Side-chain replacements in a minibinder directed at PTS Lac IIA

The starting design was a 77-residue minibinder that laid two helices against a largely helical surface of its target, PTS Lac IIA from Bombilactobacillus mellis. Every structure and binding outcome described here was computed, and none was measured.

Target sequence: MEETQLMQIIAQSGTAQSLCQEALNCFQQQQLETGLNKVHQAQTCLKAAQKVHGELLQEFAQENSTETNLLLIHAEDHLTAAETIYALMDNFKVIYQQLEGKK

Starting design: SSALEIILFRFRIRRFLLRQQIRALREEAAKSDSKDSNIVTAIRIAEAVLRRLERQIRIIELMLALERAEERRRRNQ

Modelled complex:
């Protein structure tokens, strides 16, 4: 039940993080369109993870809101890392666009 | 941007909840006579996660501050 949701958060976060790293590689190789497509895919994974995370937190509030769970803490660590990298993607896109000589 | 503000809001909520989880673990460890390499390990892991989260919050705060400073500079021209 909760373990499946936590594994979904970890998996979706990991996929989003990998897609962001691939997008950065694409930007560095002047493949901006391919990189932006990977950022969009990362966003979809993050939205899915965020939805599952919200549902899980709501369940804890109703049934067992104070119970400590290392797996929850670990899943949130993965989600936060992926969201942090994702937040940087627009800045990197703009930087590499400017390096190509376009404004 | 509103995206950075939303992310920052989520991170601050996670920080609050994680601090509560660490407090609960420490209270449980204080009650235990015998174990608790498991509880001590849980606290160490949770505190490492909290330190990472706090650094990540600072990154987002810096990005937001830089964004707002650039907006003010353009408007004051």
């Amino acid at each position: 039940m909760e373990e499946t949701q936590l594994m979904q958060i970890i998996a979706q976060s990991g996929t989003a993080q990998s897609l962001c790293q691939e997008a950065l590689n694409c930007f560095q190789q002047q493949q901006l369109e391919t990189g932006l497509n990977k950022v969009h895919q990362a966003q979809t994974c993050l939205k899915a993870a965020q939805k599952v995370h919200g549902e899980l937190l709501q369940e804890f509030a109703q049934e067992n809101s104070t119970e400590t769970n290392l797996l929850l803490i670990h899943a949130e660590d993965h989600l936060t890392a992926a969201e942090t990298i994702y937040a940087l993607m627009d800045n990197f896109k703009v930087i590499y666009q400017q390096l190509e000589g376009k404004k | 941007s509103s995206a950075l503000e939303i992310i920052l809001f989520r991170f601050r909520i996670r920080r609050f909840l994680l601090r509560q989880q660490i407090r609960a673990l420490r209270e449980e460890a204080a009650k235990s006579d015998s174990k608790d390499s498991n509880i001590v390990t849980a606290i160490r892991i949770a505190e490492a996660v909290l330190r990472r989260l706090e650094r990540q919050i600072r990154i987002i705060e810096l990005m937001l501050a830089l964004e707002r400073a650039e907006e003010r500079r353009r408007r004051n021209q």

On the binder's first helix, Ile7 lay against target Ala87, Arg10 against target Gln50, and Phe11 across target Thr80 and Glu83. Binder Arg14 formed a salt bridge with target Glu83, and the helix continued past target Ile73 to the loop residue Thr68. The second helix ran from target Leu70, met by binder Ala42 and Ile45, to target Leu88, met by binder Met63. Between them, binder Arg52 paired with target Asp77, and binder Gln56 rested on target Thr80 and Thr84.

Each mutant was made from, and compared with, the best design up to that point, called the working design. All replacements were in the binder.

1. The p.Phe11Tyr mutant was a far poorer predicted binder than the starting design. Phenylalanine had covered target Thr80 and Glu83, whereas the tyrosine mutant could not be placed reliably on the target. The added hydroxyl may have found neither room nor a hydrogen-bond partner.

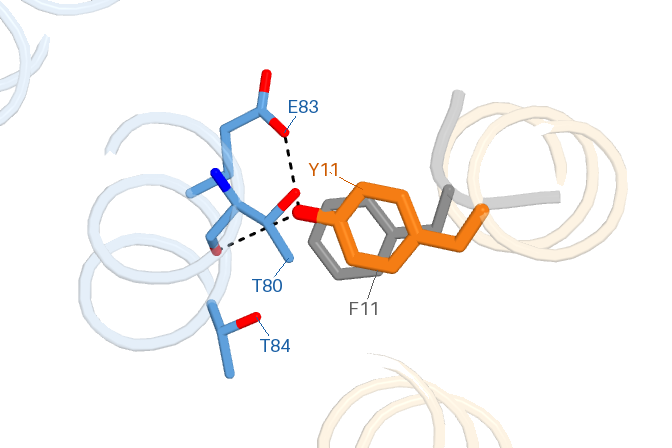
The p.Phe11Tyr replacement beside target Thr80, Glu83 and Thr84, with the old side chain in gray, the new one in orange and target residues in blue. Each close-up shows one of several predicted models, with close polar atoms joined by dashes; the description keeps to bonds found in a majority of the models.

2. With p.Leu17Arg came a better predicted binder, which became the working design. Leucine on the first helix had only grazed target Leu57. Arginine packed against that residue and formed a salt bridge with target Glu76, suggesting that the site suited a long aliphatic stem ending in a positive charge.

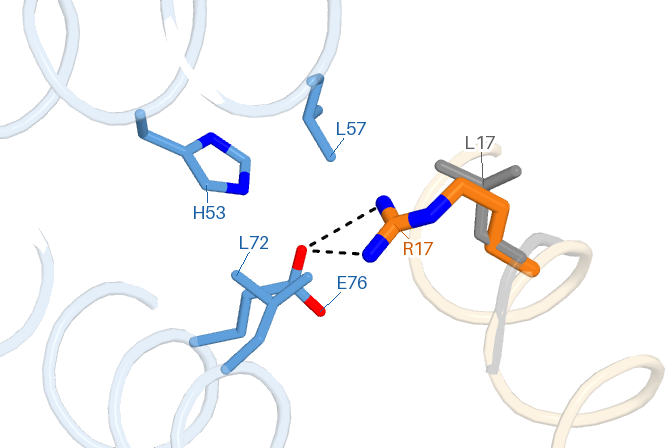
The p.Leu17Arg replacement with target His53, Leu57, Leu72 and Glu76.

3. At the same position, p.Arg17Trp gave a poorer predicted binder, and arginine was retained. Tryptophan spread over target Phe60, Leu72, Ile73 and Glu76, while binder Gln21 gained a hydrogen bond to target Asn69. This broader contact apparently did not repay the loss of the salt bridge and the packing on target Leu57.

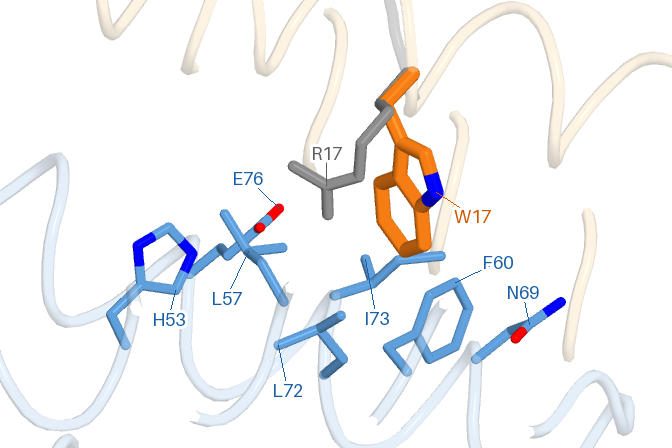
The p.Arg17Trp replacement amid target His53, Leu57, Phe60, Asn69, Leu72, Ile73 and Glu76.

4. A far poorer predicted binder resulted from p.Arg52His, on the second helix. Arginine had paired with target Asp77, and with histidine no dependable arrangement of the complex emerged. Being shorter and mostly uncharged at neutral pH, histidine probably could not sustain that pairing.

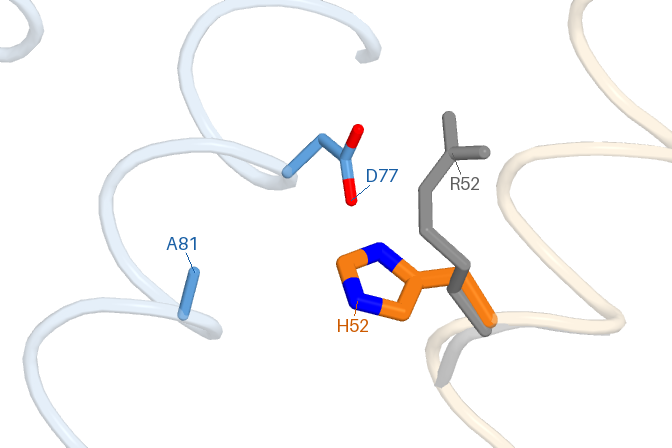
The p.Arg52His replacement near target Asp77 and Ala81.

5. The p.Arg52Lys mutant was a poorer predicted binder, so Arg52 stayed. Lysine preserved the salt bridge and also packed on target Asp77, although binder Ile59 lost contact with target Thr84. Charge alone thus seemed insufficient, perhaps because arginine's flat guanidinium group engages a carboxylate more fully than a single amino group does.

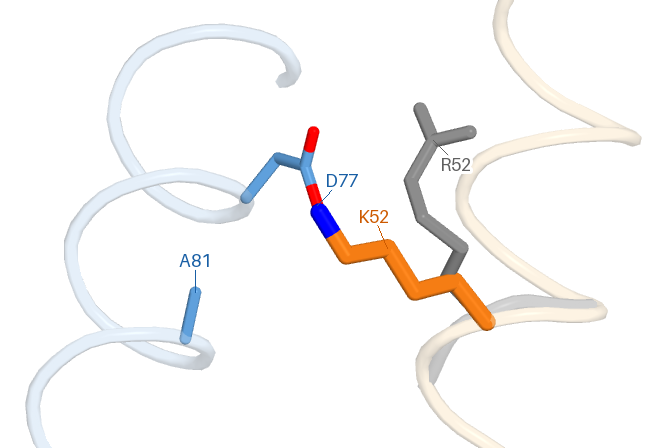
The p.Arg52Lys replacement near target Asp77 and Ala81.

6. One helical turn further on, p.Gln56Arg produced a better predicted binder and was carried forward. Arginine kept glutamine's packing on target Thr80 and Thr84, extended it to Ala81, and joined binder Arg52 in pairing with target Asp77. The gain plausibly came from complementing the acid while still covering its small neighbours.

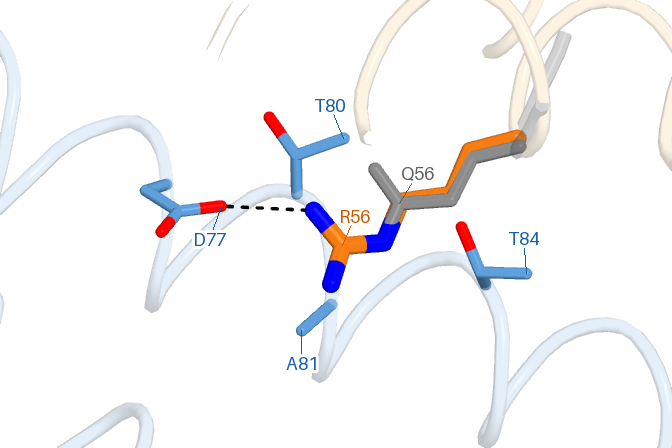
The p.Gln56Arg replacement with target Asp77, Thr80, Ala81 and Thr84.

7. The replacement p.Arg17Gln made the design a far poorer predicted binder. Where arginine had engaged target Leu57 and Glu76, glutamine held no lasting contact. It offered neither arginine's charge nor tryptophan's broad surface, which may explain why it fared worse than both.

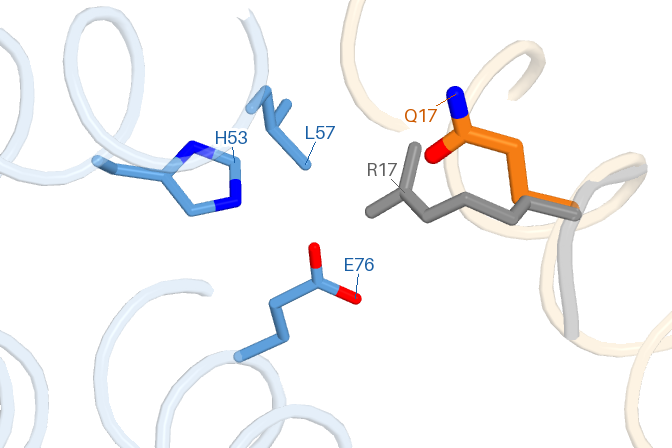
The p.Arg17Gln replacement with target His53, Leu57 and Glu76.

8. The mutant carrying p.Ile60Glu was a far poorer predicted binder. Isoleucine on the second helix had only brushed target Ala87, yet with glutamate the binder's placement became uncertain. A carboxylate may have been costly to bury here, particularly in the vicinity of target Glu83.

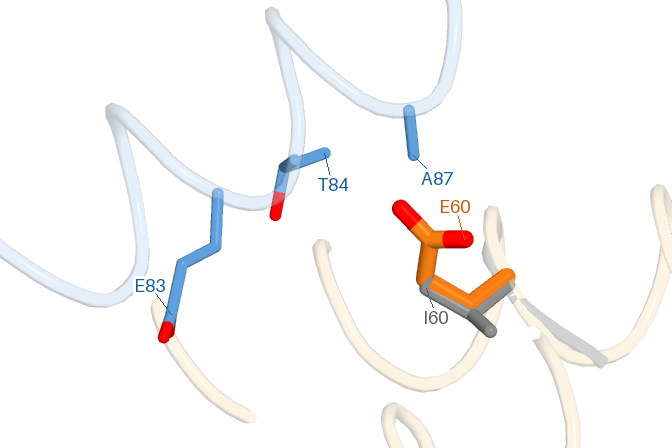
The p.Ile60Glu mutant laid onto the working design's pose, beside target Glu83, Thr84 and Ala87.

9. Introducing p.Leu53Gln yielded a far poorer predicted binder. Leucine had made only marginal contact with target Thr80, but the glutamine mutant had no well-defined position on the target. So light a contact did not explain the loss, and leucine may also have helped hold the binder's helices together.

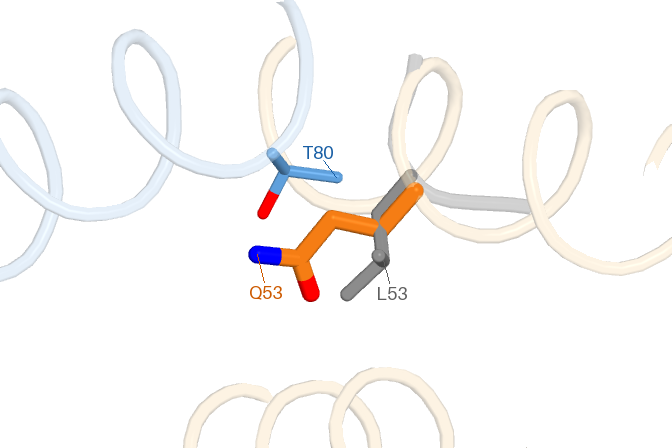
The p.Leu53Gln mutant superimposed on the working design's pose, beside target Thr80.

10. For p.Phe11Asn, the result was a far poorer predicted binder. Asparagine scarcely reached target Thr80, Glu83 and Thr84, and binder Arg14, Arg17 and Ile59 lost their packing on target Leu79, Leu57 and Thr84, respectively. New contacts from binder Leu4, Ile7 and Glu67 did not compensate. Asparagine was probably too small to fill the space left by the ring.

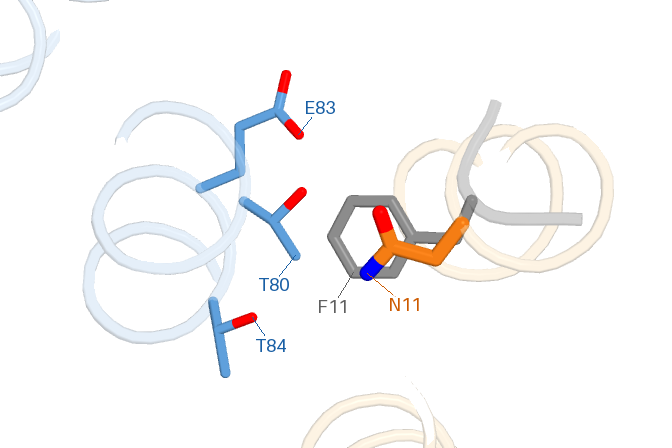
The p.Phe11Asn replacement beside target Thr80, Glu83 and Thr84.

11. Further along the second helix, p.Met63Arg gave a far poorer predicted binder. Methionine had rested on target Leu88, and the arginine mutant could not be positioned with confidence. At positions 17 and 56 arginine had found an acidic partner, whereas here it presumably faced a hydrophobic surface.

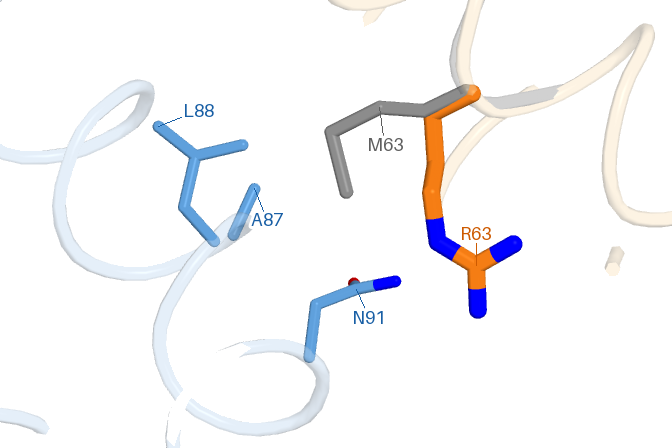
The p.Met63Arg mutant laid onto the working design's pose, near target Ala87, Leu88 and Asn91.

12. The p.Met63Phe mutant was a better predicted binder and became the working design. The ring kept the contact with target Leu88 and also reached Asn91. Binder Leu4, Ile7 and Phe11 gained packing on target Ala87, Glu83 and Thr84, respectively, while binder Ile59 left target Thr84. A broad, rigid, nonpolar group seemed to suit this end of the site.

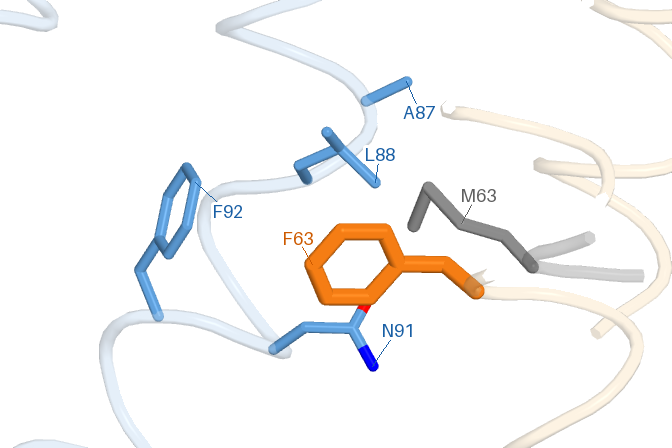
The p.Met63Phe replacement with target Ala87, Leu88, Asn91 and Phe92.

13. Near the start of the first helix, p.Leu4Val led to a poorer predicted binder. Valine only skimmed target Ala87, on which leucine had packed. Binder Ile7 shifted from target Glu83 to Ala87, and binder Leu25 and Ile60 lost their contacts with target Thr68 and Leu88. Shorter reach, or valine's lower helix propensity, may have unsettled the fit.

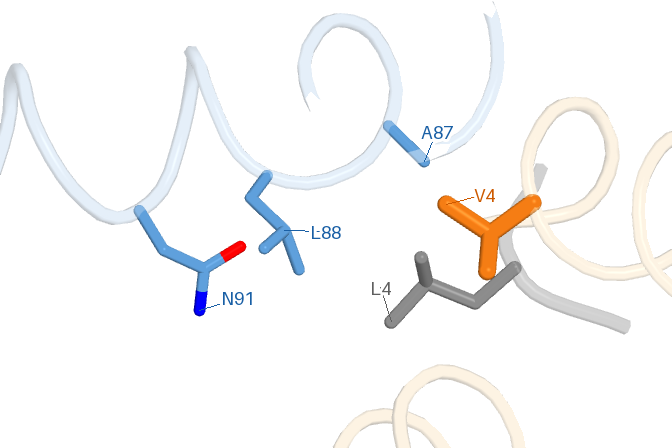
The p.Leu4Val replacement near target Ala87, Leu88 and Asn91.

14. The p.Phe11His mutant was a comparable predicted binder and was not adopted. Histidine still packed on target Thr80 and Glu83, and exchanged packing on Thr84 for a hydrogen bond. Binder Arg10 gained contacts with target Gln50 and Glu83, and binder Ile7 with target Ala87, while binder Ile60 left target Leu88. Set beside tyrosine and asparagine, histidine suggested that the position needed a flat ring no longer than phenylalanine's.

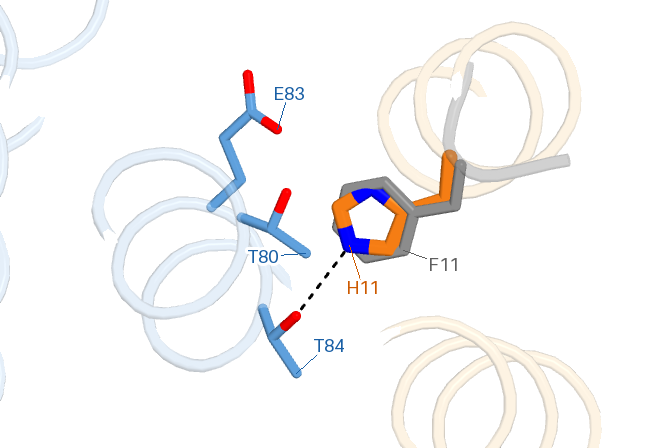
The p.Phe11His replacement beside target Thr80, Glu83 and Thr84.

15. The combination p.Ala3Lys/p.Phe11His/p.Ala46His/p.Ile60Leu was a better predicted binder and was adopted whole. Where Ala3 had made no steady contact, lysine packed on target Tyr86 and Ala87 and formed a salt bridge with Asp90. Binder His11 again hydrogen-bonded to target Thr84, and His46 packed on target Ile73, which alanine had only grazed. Binder Leu60 added target Thr84 to isoleucine's contact with Leu88. Meanwhile, binder Leu4 left target Ala87, and binder Leu18 and Gln21 no longer packed on target Ile73. His11 alone had made little difference, and no single replacement could be credited with the gain.

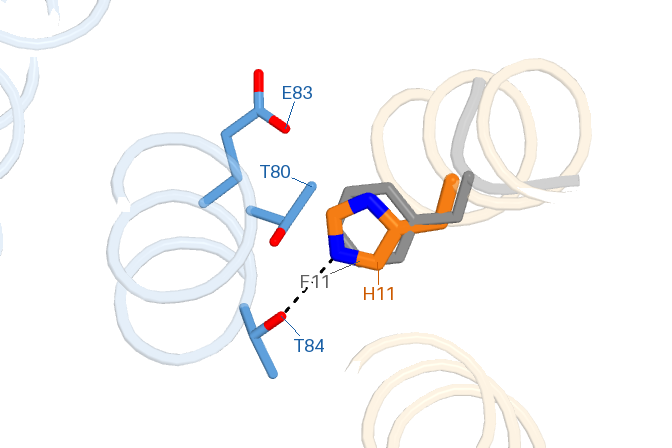
The p.Phe11His replacement within the combined mutant, beside target Thr80, Glu83 and Thr84.

16. Together, p.Arg14Leu/p.Leu18Val/p.Ile45Glu/p.Leu53Met gave a similar predicted binder, and the working design stood. Leucine at binder position 14 packed on target His53, giving up arginine's contacts with target Leu79 and Thr80 and its salt bridge to Glu83. Binder Val18 sat more closely on target Ile73, Glu45 kept the packing on target Leu70, and Met53 loosened the contact with target Thr80. Binder His11 moved its hydrogen bond from target Thr84 to Glu83. The Arg14 salt bridge appeared dispensable in this setting, although gains and losses may have cancelled.

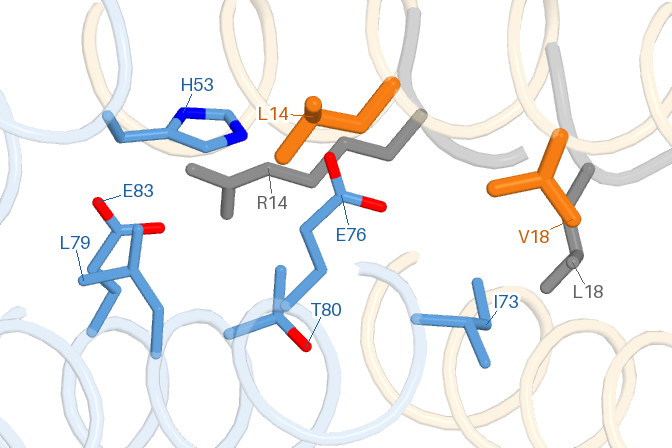
The p.Arg14Leu and p.Leu18Val replacements with target His53, Ile73, Glu76, Leu79, Thr80 and Glu83.

17. With p.Ile7Val, the mutant was neither an appreciably better nor a poorer predicted binder, and isoleucine was kept. Valine still packed on target Glu83 and Ala87 but no longer on Tyr86, while binder Lys3 gained packing on target Asp90. The missing methyl group seemed to matter little.

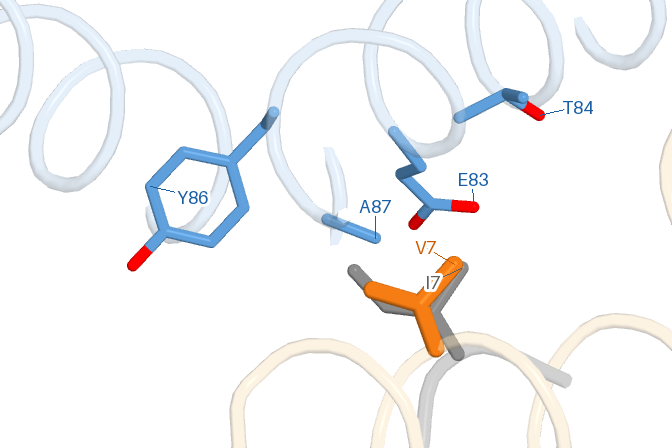
The p.Ile7Val replacement with target Glu83, Thr84, Tyr86 and Ala87.

The best design overall was mutant 15, which differed from the start by p.Ala3Lys/p.Phe11His/p.Leu17Arg/p.Ala46His/p.Gln56Arg/p.Ile60Leu/p.Met63Phe. It was a far better predicted binder than the starting design, and its interface was modelled with confidence.

Final design: SSKLEIILFRHRIRRFRLRQQIRALREEAAKSDSKDSNIVTAIRIHEAVLRRLERRIRILELFLALERAEERRRRNQ

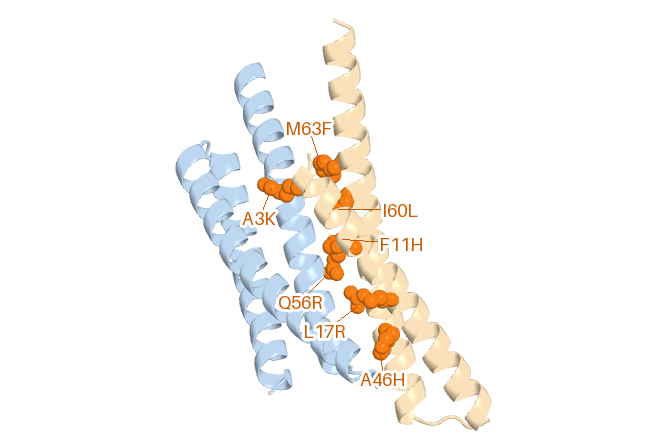
The whole final complex, with the target in pale blue, the binder in pale orange and the side chains that differ from the start as orange spheres.

The predictions favoured a binder that met the target's acids with long basic side chains: Arg17 for target Glu76, and Arg52 and Arg56 for target Asp77. Binder Lys3 at target Asp90 and Arg10 and Arg14 at target Glu83 followed that pattern, though their individual worth was not established. Between these charges, the predictions favoured close packing, with phenylalanine or histidine at binder position 11 over target Thr80 and Glu83, nonpolar residues at 53 and 60 near target Thr80, Thr84 and Leu88, and phenylalanine at 63 against target Leu88 and Asn91. Position 7 accepted either isoleucine or valine. The changes to avoid, on this computed evidence, were giving up arginine at 17 or 52, placing tyrosine or asparagine at 11, shortening Leu4 to valine, and putting polar or charged side chains at 53, 60 or 63, even where the original residue made little contact with the target.